# Mutations in a nanobody against a DUF2203 domain protein

The starting design was a 121-residue nanobody that laid all three CDRs across a mostly helical face of its target, a DUF2203 domain-containing protein from a Chloroflexota bacterium. All the complexes here were modelled, and the binding outcomes were predicted from them rather than measured.

Target sequence: MDSFDRYFTEEEANALLEELLPDIELLISTRNRIVEIQPEFDSGLQKALGNGGSHATGELLILMGRIQRLVERIQRTGALVKNLEQGLLDFPAEREGRTVYLCWQYGEPTVAYWHDIDAGFAGRQPL

Starting design: QVQLQESGGGLVQAGGSLRLSCAASGRTFSTFVMGWFRQAPGTEREFVAAINLIISKTYYADSVKGRFTISIDKAKNTVYLQMNSLKPEDTAVYYCAAGSFSRGSGDYDYWGQGTQVTVSS

This is the structural model for those sequences.
């Protein structure tokens, strides 16, 4: 049985979402900038990933560190960042006696969907 | 703390295929790199493949390019390594690894126990 630090009602997830939107937007824009500049540093990143992670290139270091700190800040609230490219957030919740995720994608006006923990975005259903 | 469990290893004839799985559990939301490494007896552990989850990009050792494919099923927190056109030189224990950019490097902080792949001629 999965266990989470916090479980959300629909109302709680939507209230938190409003607070998180600036951080989510910065996360997405930072990720997009990394994608834009990454081809110039691809060989350095290949080596860093292959050498057990030491000696990552310094030019991408700051932006990737910013991603890490933003994700940690968002997830400290109990929300889960599931996909940086699509801007997917999940919120652990209880539904009919079991743990599910309330699911939100960047661009949607509210948290309006849910799915089983292992079903993912594609398996989501309206609340 | 992240726990990694590999499966799918075994004995296969040269030219054959195997798919390795690595199920991740625990605090997986803080890992942004997942990868596969291998080690044959008497050698140093060598990089095979990795996926950078920040930019959705895959990386491969030259020795496996075109034959191996790394992928992820995020819903199941599972990373796969599809190994095609296997050669005796691919014989090794294969390890799954996961890490983050917490200090701005792509260090792998978590490792599985390994799964044996043996390719016979």
């Amino acid at each position: 049985m999965d266990s989470f630090d916090r479980y959300f009602t629909e109302e709680e997830a939507n209230a938190l979402l409003e607070e998180l939107l600036p951080d989510i937007e910065l996360l997405i824009s930072t990720r997009n900038r990394i994608v834009e500049i990454q081809p110039e540093f691809d060989s350095g990143l290949q080596k860093a990933l292959g050498n057990g992670g030491s000696h990552a290139t310094g030019e991408l270091l700051i932006l990737m560190g910013r991603i890490q700190r933003l994700v940690e800040r968002i997830q400290r609230t109990g929300a889960l960042v599931k996909n940086l490219e699509q801007g997917l957030l999940d919120f652990p919740a209880e539904r009919e006696g079991r743990t599910v995720y309330l699911c939100w994608q960047y661009g949607e006006p509210t948290v309006a969907y849910w799915h089983d923990i292992d079903a993912g975005f594609a398996g989501r259903q309206p609340l | 703390q992240v726990q990694l469990q590999e499966s799918g290893g075994g004995l296969v004839q040269a030219g054959g295929s195997l798919r390795l799985s690595c199920a991740a559990s625990g605090r997986t939301f803080s890992t942004f790199v997942m990868g596969w490494f291998r080690q044959a007896p008497g050698t140093e552990r060598e990089f095979v493949a990795a996926i950078n989850l920040i930019i959705s990009k895959t990386y491969y050792a030259d020795s496996v390019k075109g034959r191996f494919t790394i992928s992820i099923d995020k819903a199941k927190n599972t990373v796969y390594l599809q190994m095609n056109s296997l050669k005796p030189e691919d014989t090794a224990v294969y390890y799954c690894a996961a890490g983050s950019f917490s200090r701005g490097s792509g260090d792998y902080d978590y490792w599985g126990q390994g799964t044996q792949v043996t390719v016979s001629s």

Residues are numbered sequentially along each chain. The binder's V33, A50, Y59 and Y108 gathered around target L49. In CDR2, I54 lay against target M64, I67 and L84, and I55 against target I34, V35 and Q38. F32 of CDR1 rested on target Q68 and V71, while F101 of CDR3 met target L45 and M64. Each mutant was made from the best design at that point, called the parent.

1. For S105R, in CDR3, there was essentially no predicted change in binding. The serine had only grazed target G53 and L61, and the arginine only grazed target S54. Neither side chain seemed to contribute much, and the parent was kept.

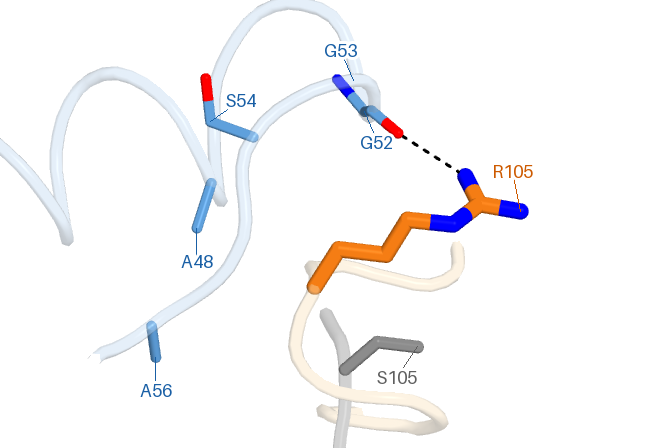
S105R near target G52, G53 and S54, with the old side chain in gray, the new one in orange and target residues in blue. These views use one predicted model apiece and draw its polar contacts as dashes; some don't hold up in repeat predictions, and the text doesn't count them.

2. The I55F mutant was set against the parent, and its predicted binding was inferior. The isoleucine had fitted against target I34, V35 and Q38, whereas the mutant could not be placed reliably. The ring may have been too bulky for that helical surface, and I55 stayed.

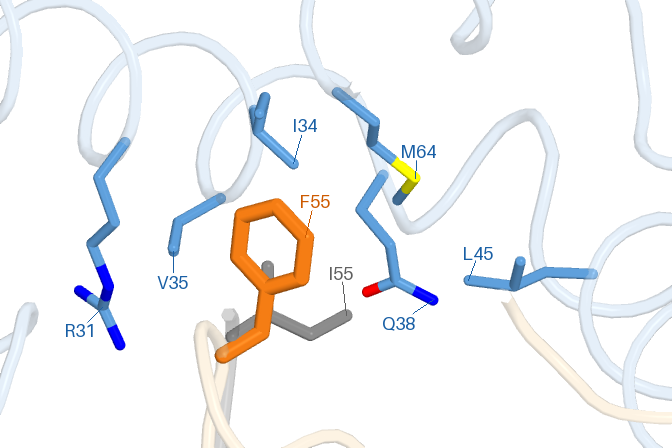
I55F laid onto the parent's pose, with target I34, V35, Q38 and M64.

3. The binder with Y108M was a weaker predicted hit than the parent. This CDR3 tyrosine had both leaned on target L49 and hydrogen-bonded to its backbone. The mutant had no trustworthy pose, but methionine lacks both the ring and the hydroxyl, which plausibly accounted for the loss.

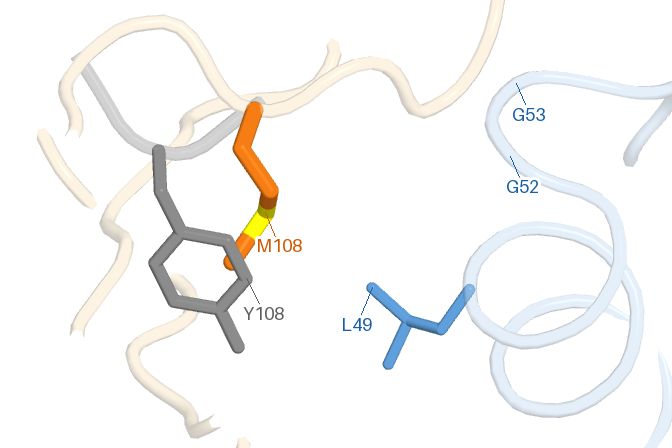
Y108M beside target L49, G52 and G53.

4. For I54Y, the predicted change in binding was a decrease. The isoleucine had nestled among target M64, I67 and L84, with its backbone hydrogen-bonded to target R31. The mutant's placement was uncertain, so I could only infer that this hydrophobic patch preferred a compact aliphatic side chain to a large ring.

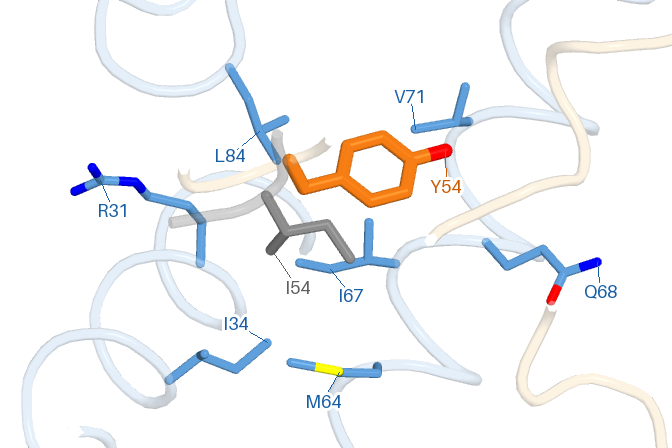
I54Y among target R31, M64, I67 and L84.

5. Compared with the parent, the G104L mutant was predicted to bind less well. The CDR3 glycine had made only glancing contact with target A56 and L61, and the leucine version found no convincing pose. The contacts did not explain the loss, and the starting design remained the parent.

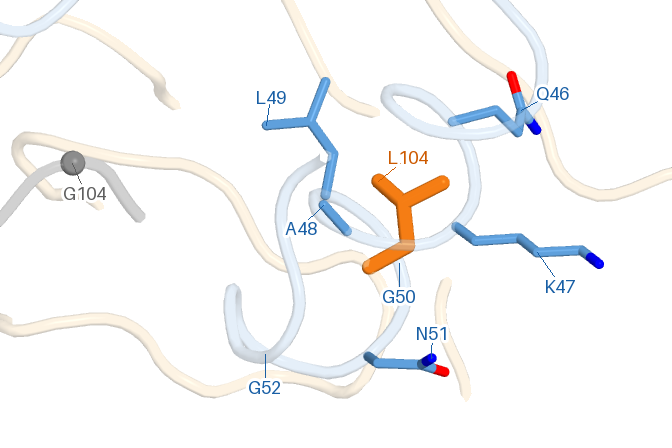
G104L laid onto the parent's pose, with target Q46 through G52.

6. The binder with G106V was a stronger predicted hit and became the parent. Where the glycine had skimmed target A48, G52 and G53, the valine sat against target A48 and L49 and made a main-chain hydrogen bond with target G53. It probably helped by extending the hydrophobic cover around L49. Elsewhere, binder N52 reached target M64 and binder Y59 hydrogen-bonded to target D42, while binder I55 left target V35.

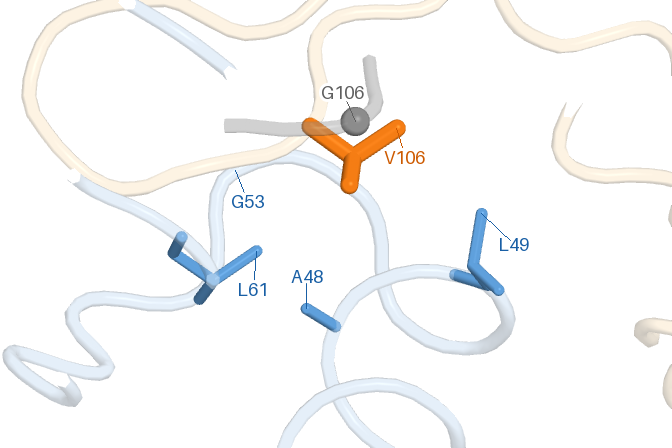
G106V with target A48, L49, G53 and L61.

7. For F29H, I55L and G104D together, the predicted change was a large decrease in binding. In the parent, F29 had lain on target Q75 and bonded to it through its own backbone, I55 had touched target Q38 and M64, and G104 had brushed target S54, A56 and L61. The mutant gave no dependable pose, and the blame could not be assigned to any one mutation. All three were dropped.

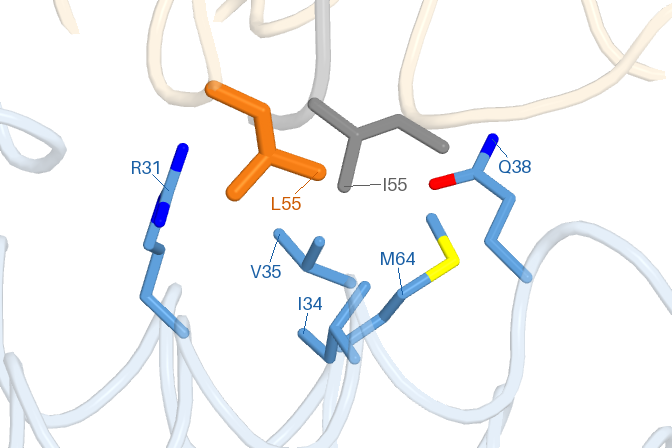
I55L with target I34, V35, Q38 and M64.

8. The mutant carrying N52E, Y59T and S102Q was set against the parent, and its predicted binding was superior. E52 kept the asparagine's contact with target M64 and added target L49. T59 held on to target Q46 and L49 but gave up the tyrosine's contacts with target D42 and L45, while position 102 made no lasting contact before or after. Binder K57 settled on target L45, and the backbone hydrogen bonds from binder F29 and Y60 were lost. This mutant alone could not show which mutation helped, and all three went forward.

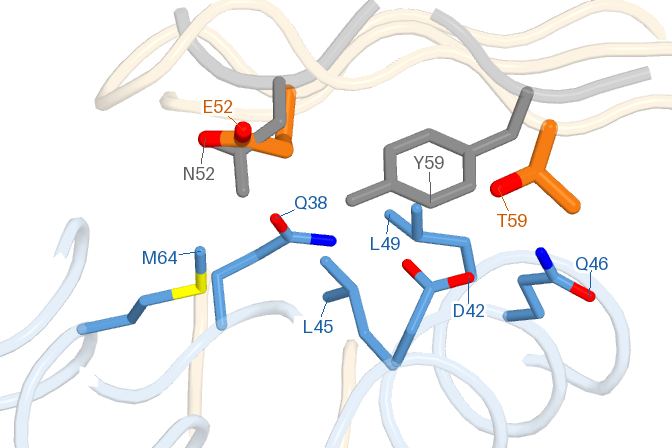
Y59T and N52E with target D42, L45, Q46, L49 and M64.

9. The binder with V106D was a far weaker predicted hit than the parent. The valine had covered target A48 and L49, and with aspartate the complex could not be modelled with confidence. A short, charged side chain would probably pay heavily for shedding its water against these nonpolar residues. V106 stayed.

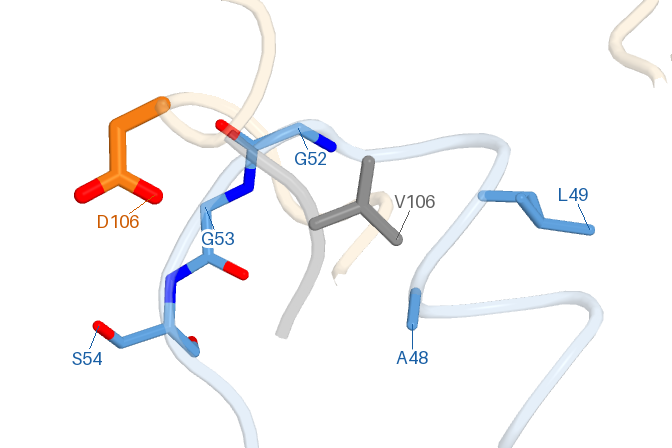
V106D laid onto the parent's pose, with target A48, L49, G52 and G53.

10. For the reversion E52N, predicted binding decreased. The glutamate had lain along target L49 and M64, but the asparagine hardly reached target L45 and M64. Binder K57 also left target L45, and binder T59 left target L49. E52 therefore mattered in this background and was retained, perhaps for its length more than its charge, since it showed no salt bridge.

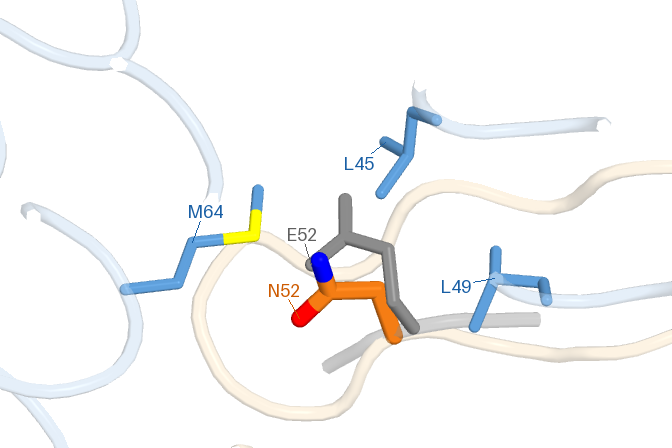
E52N with target L45, L49 and M64.

11. Set against the parent, the F29W mutant was indistinguishable in predicted binding. Both rings at this CDR1 position rested on target E72 and Q75, so the larger one found no new partner. F29 was kept.

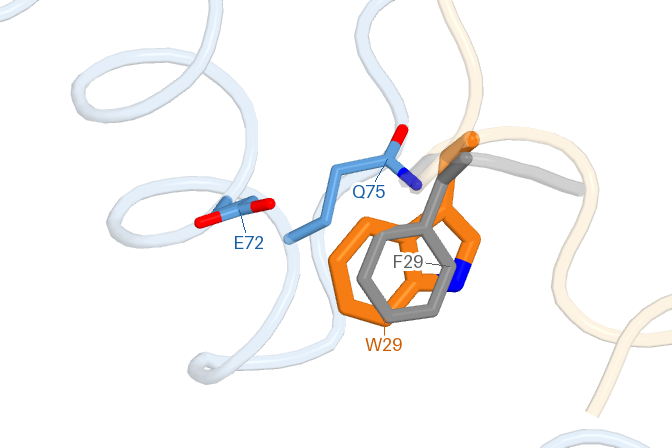
F29W beside target E72 and Q75.

12. The binder with G104H was a stronger predicted hit and replaced the parent. The glycine had scarcely met target A56, T57 and L61. The histidine lay against target H55 and formed a main-chain hydrogen bond with target A56, and binder F101 gained contact with target L45. Since leucine had fared worse here, albeit in an earlier parent, the benefit probably came from how the polar ring suited this target loop rather than from bulk alone.

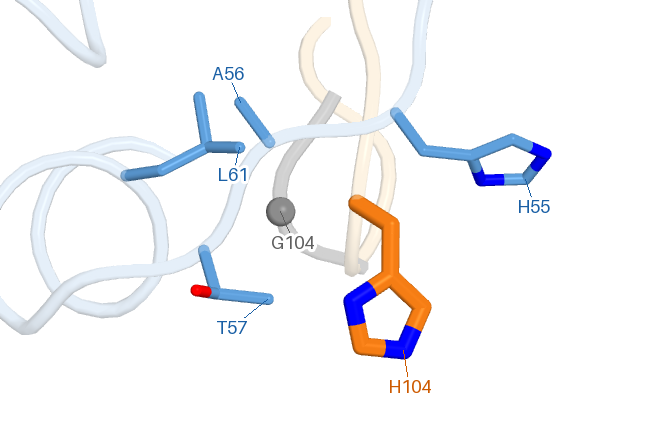
G104H with target H55, A56, T57 and L61.

13. For I54F, the predicted change in binding was a decrease. The ring kept target L84 but met target V71 and V81 in place of M64 and I67, and the backbone hydrogen bond to target R31 disappeared. The binder shifted, gaining CDR1 contacts with target E72 and Q75, while its E52, I55 and F101 lost target L49, Q38 and L61, respectively. Taken with the tyrosine result, this suggested that an aromatic ring did not fit the isoleucine's seat, and I54 stayed.

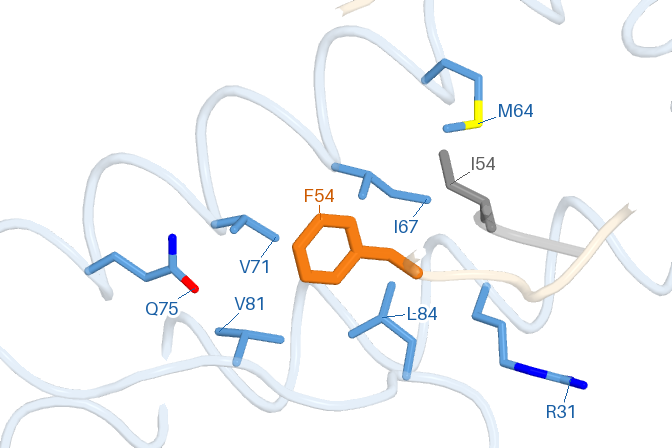
I54F among target R31, M64, I67, V71, V81 and L84.

14. The mutant combining T59Y, S105G and V106G was compared with the parent, and its predicted binding was far inferior. Y59 kept the threonine's partners, added contacts with target D42 and L45, and hydrogen-bonded to target Q38 and D42. However, G105 lost the serine's contact with target G53, and G106 lost the valine's hold on target A48 and L49 along with its main-chain bond to G53. Binder E52 also came off target L49. The earlier results at 106 made the missing valine my main suspect, although this mutant did not isolate it. The parent was kept.

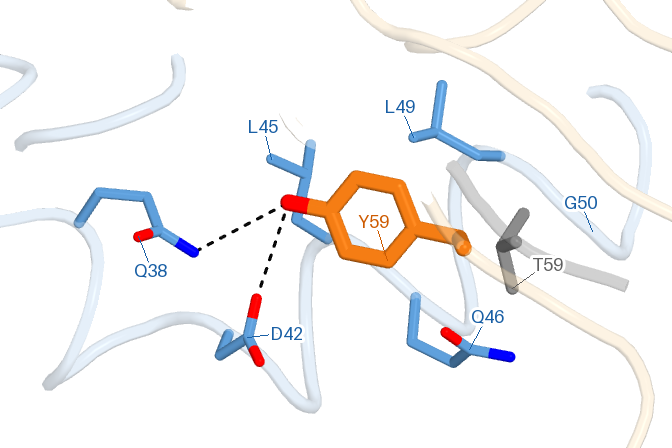
T59Y with target Q38, D42, L45, Q46 and L49.

15. The binder with F101Y was a stronger predicted hit and was carried forward. Like the phenylalanine, the tyrosine touched target L61 and M64 and made a backbone hydrogen bond to target Q68, but it now leaned on Q68 instead of target L45. Binder S30, F32 and R103 gained contacts with target E72, L84 and I62, respectively, while binder E52 lost target M64 and binder K57 lost target L45. No hydrogen bond from the hydroxyl appeared, so the gain may have come from this redistribution of contacts.

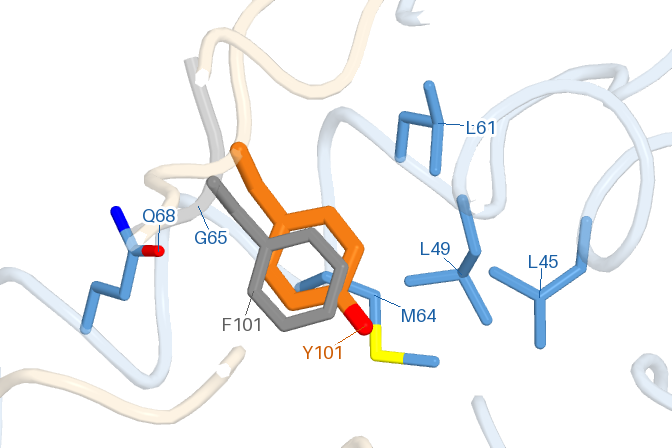
F101Y with target L45, L61, M64 and Q68.

That mutant was the best design overall. It carried N52E, Y59T, F101Y, S102Q, G104H and V106 in place of G106, was predicted to bind far better than the starting design, and had a confidently modelled interface.

Final design: QVQLQESGGGLVQAGGSLRLSCAASGRTFSTFVMGWFRQAPGTEREFVAAIELIISKTTYADSVKGRFTISIDKAKNTVYLQMNSLKPEDTAVYYCAAGSYQRHSVDYDYWGQGTQVTVSS

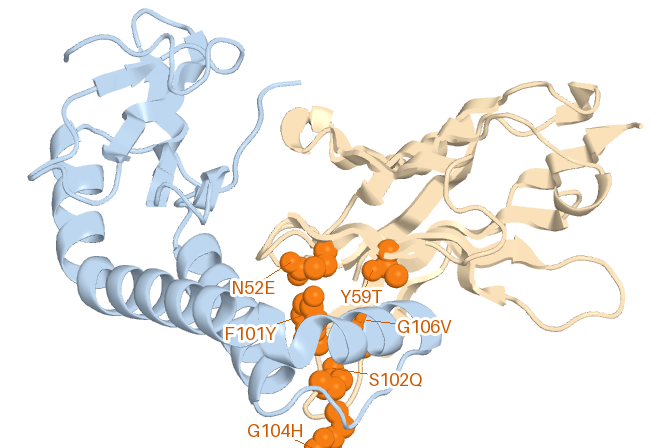
The whole final complex, with the target in pale blue, the binder in pale orange and the side chains that differ from the start as orange spheres.

Overall, the predictions favored a binder that enclosed target L49 and covered the hydrophobic surface around target M64. At L49, that meant a small hydrophobic valine at binder position 106, a tyrosine at 108 able to bond to the target's backbone, and the reach of glutamate at 52, alongside V33 and F47. Around M64, it meant isoleucines at binder positions 54 and 55 and tyrosine at 101. Histidine at binder position 104 suited the target loop at H55. In the final model, binder R27 and K57 also formed salt bridges with target E72 and D42, respectively, though neither was tested by mutation.

The predictions went against aromatic rings at binder positions 54 and 55, aspartate or glycine at 106, methionine at 108, leucine at 104 and a return to asparagine at 52. Tryptophan at 29 and arginine at 105 were tolerated but brought no predicted gain.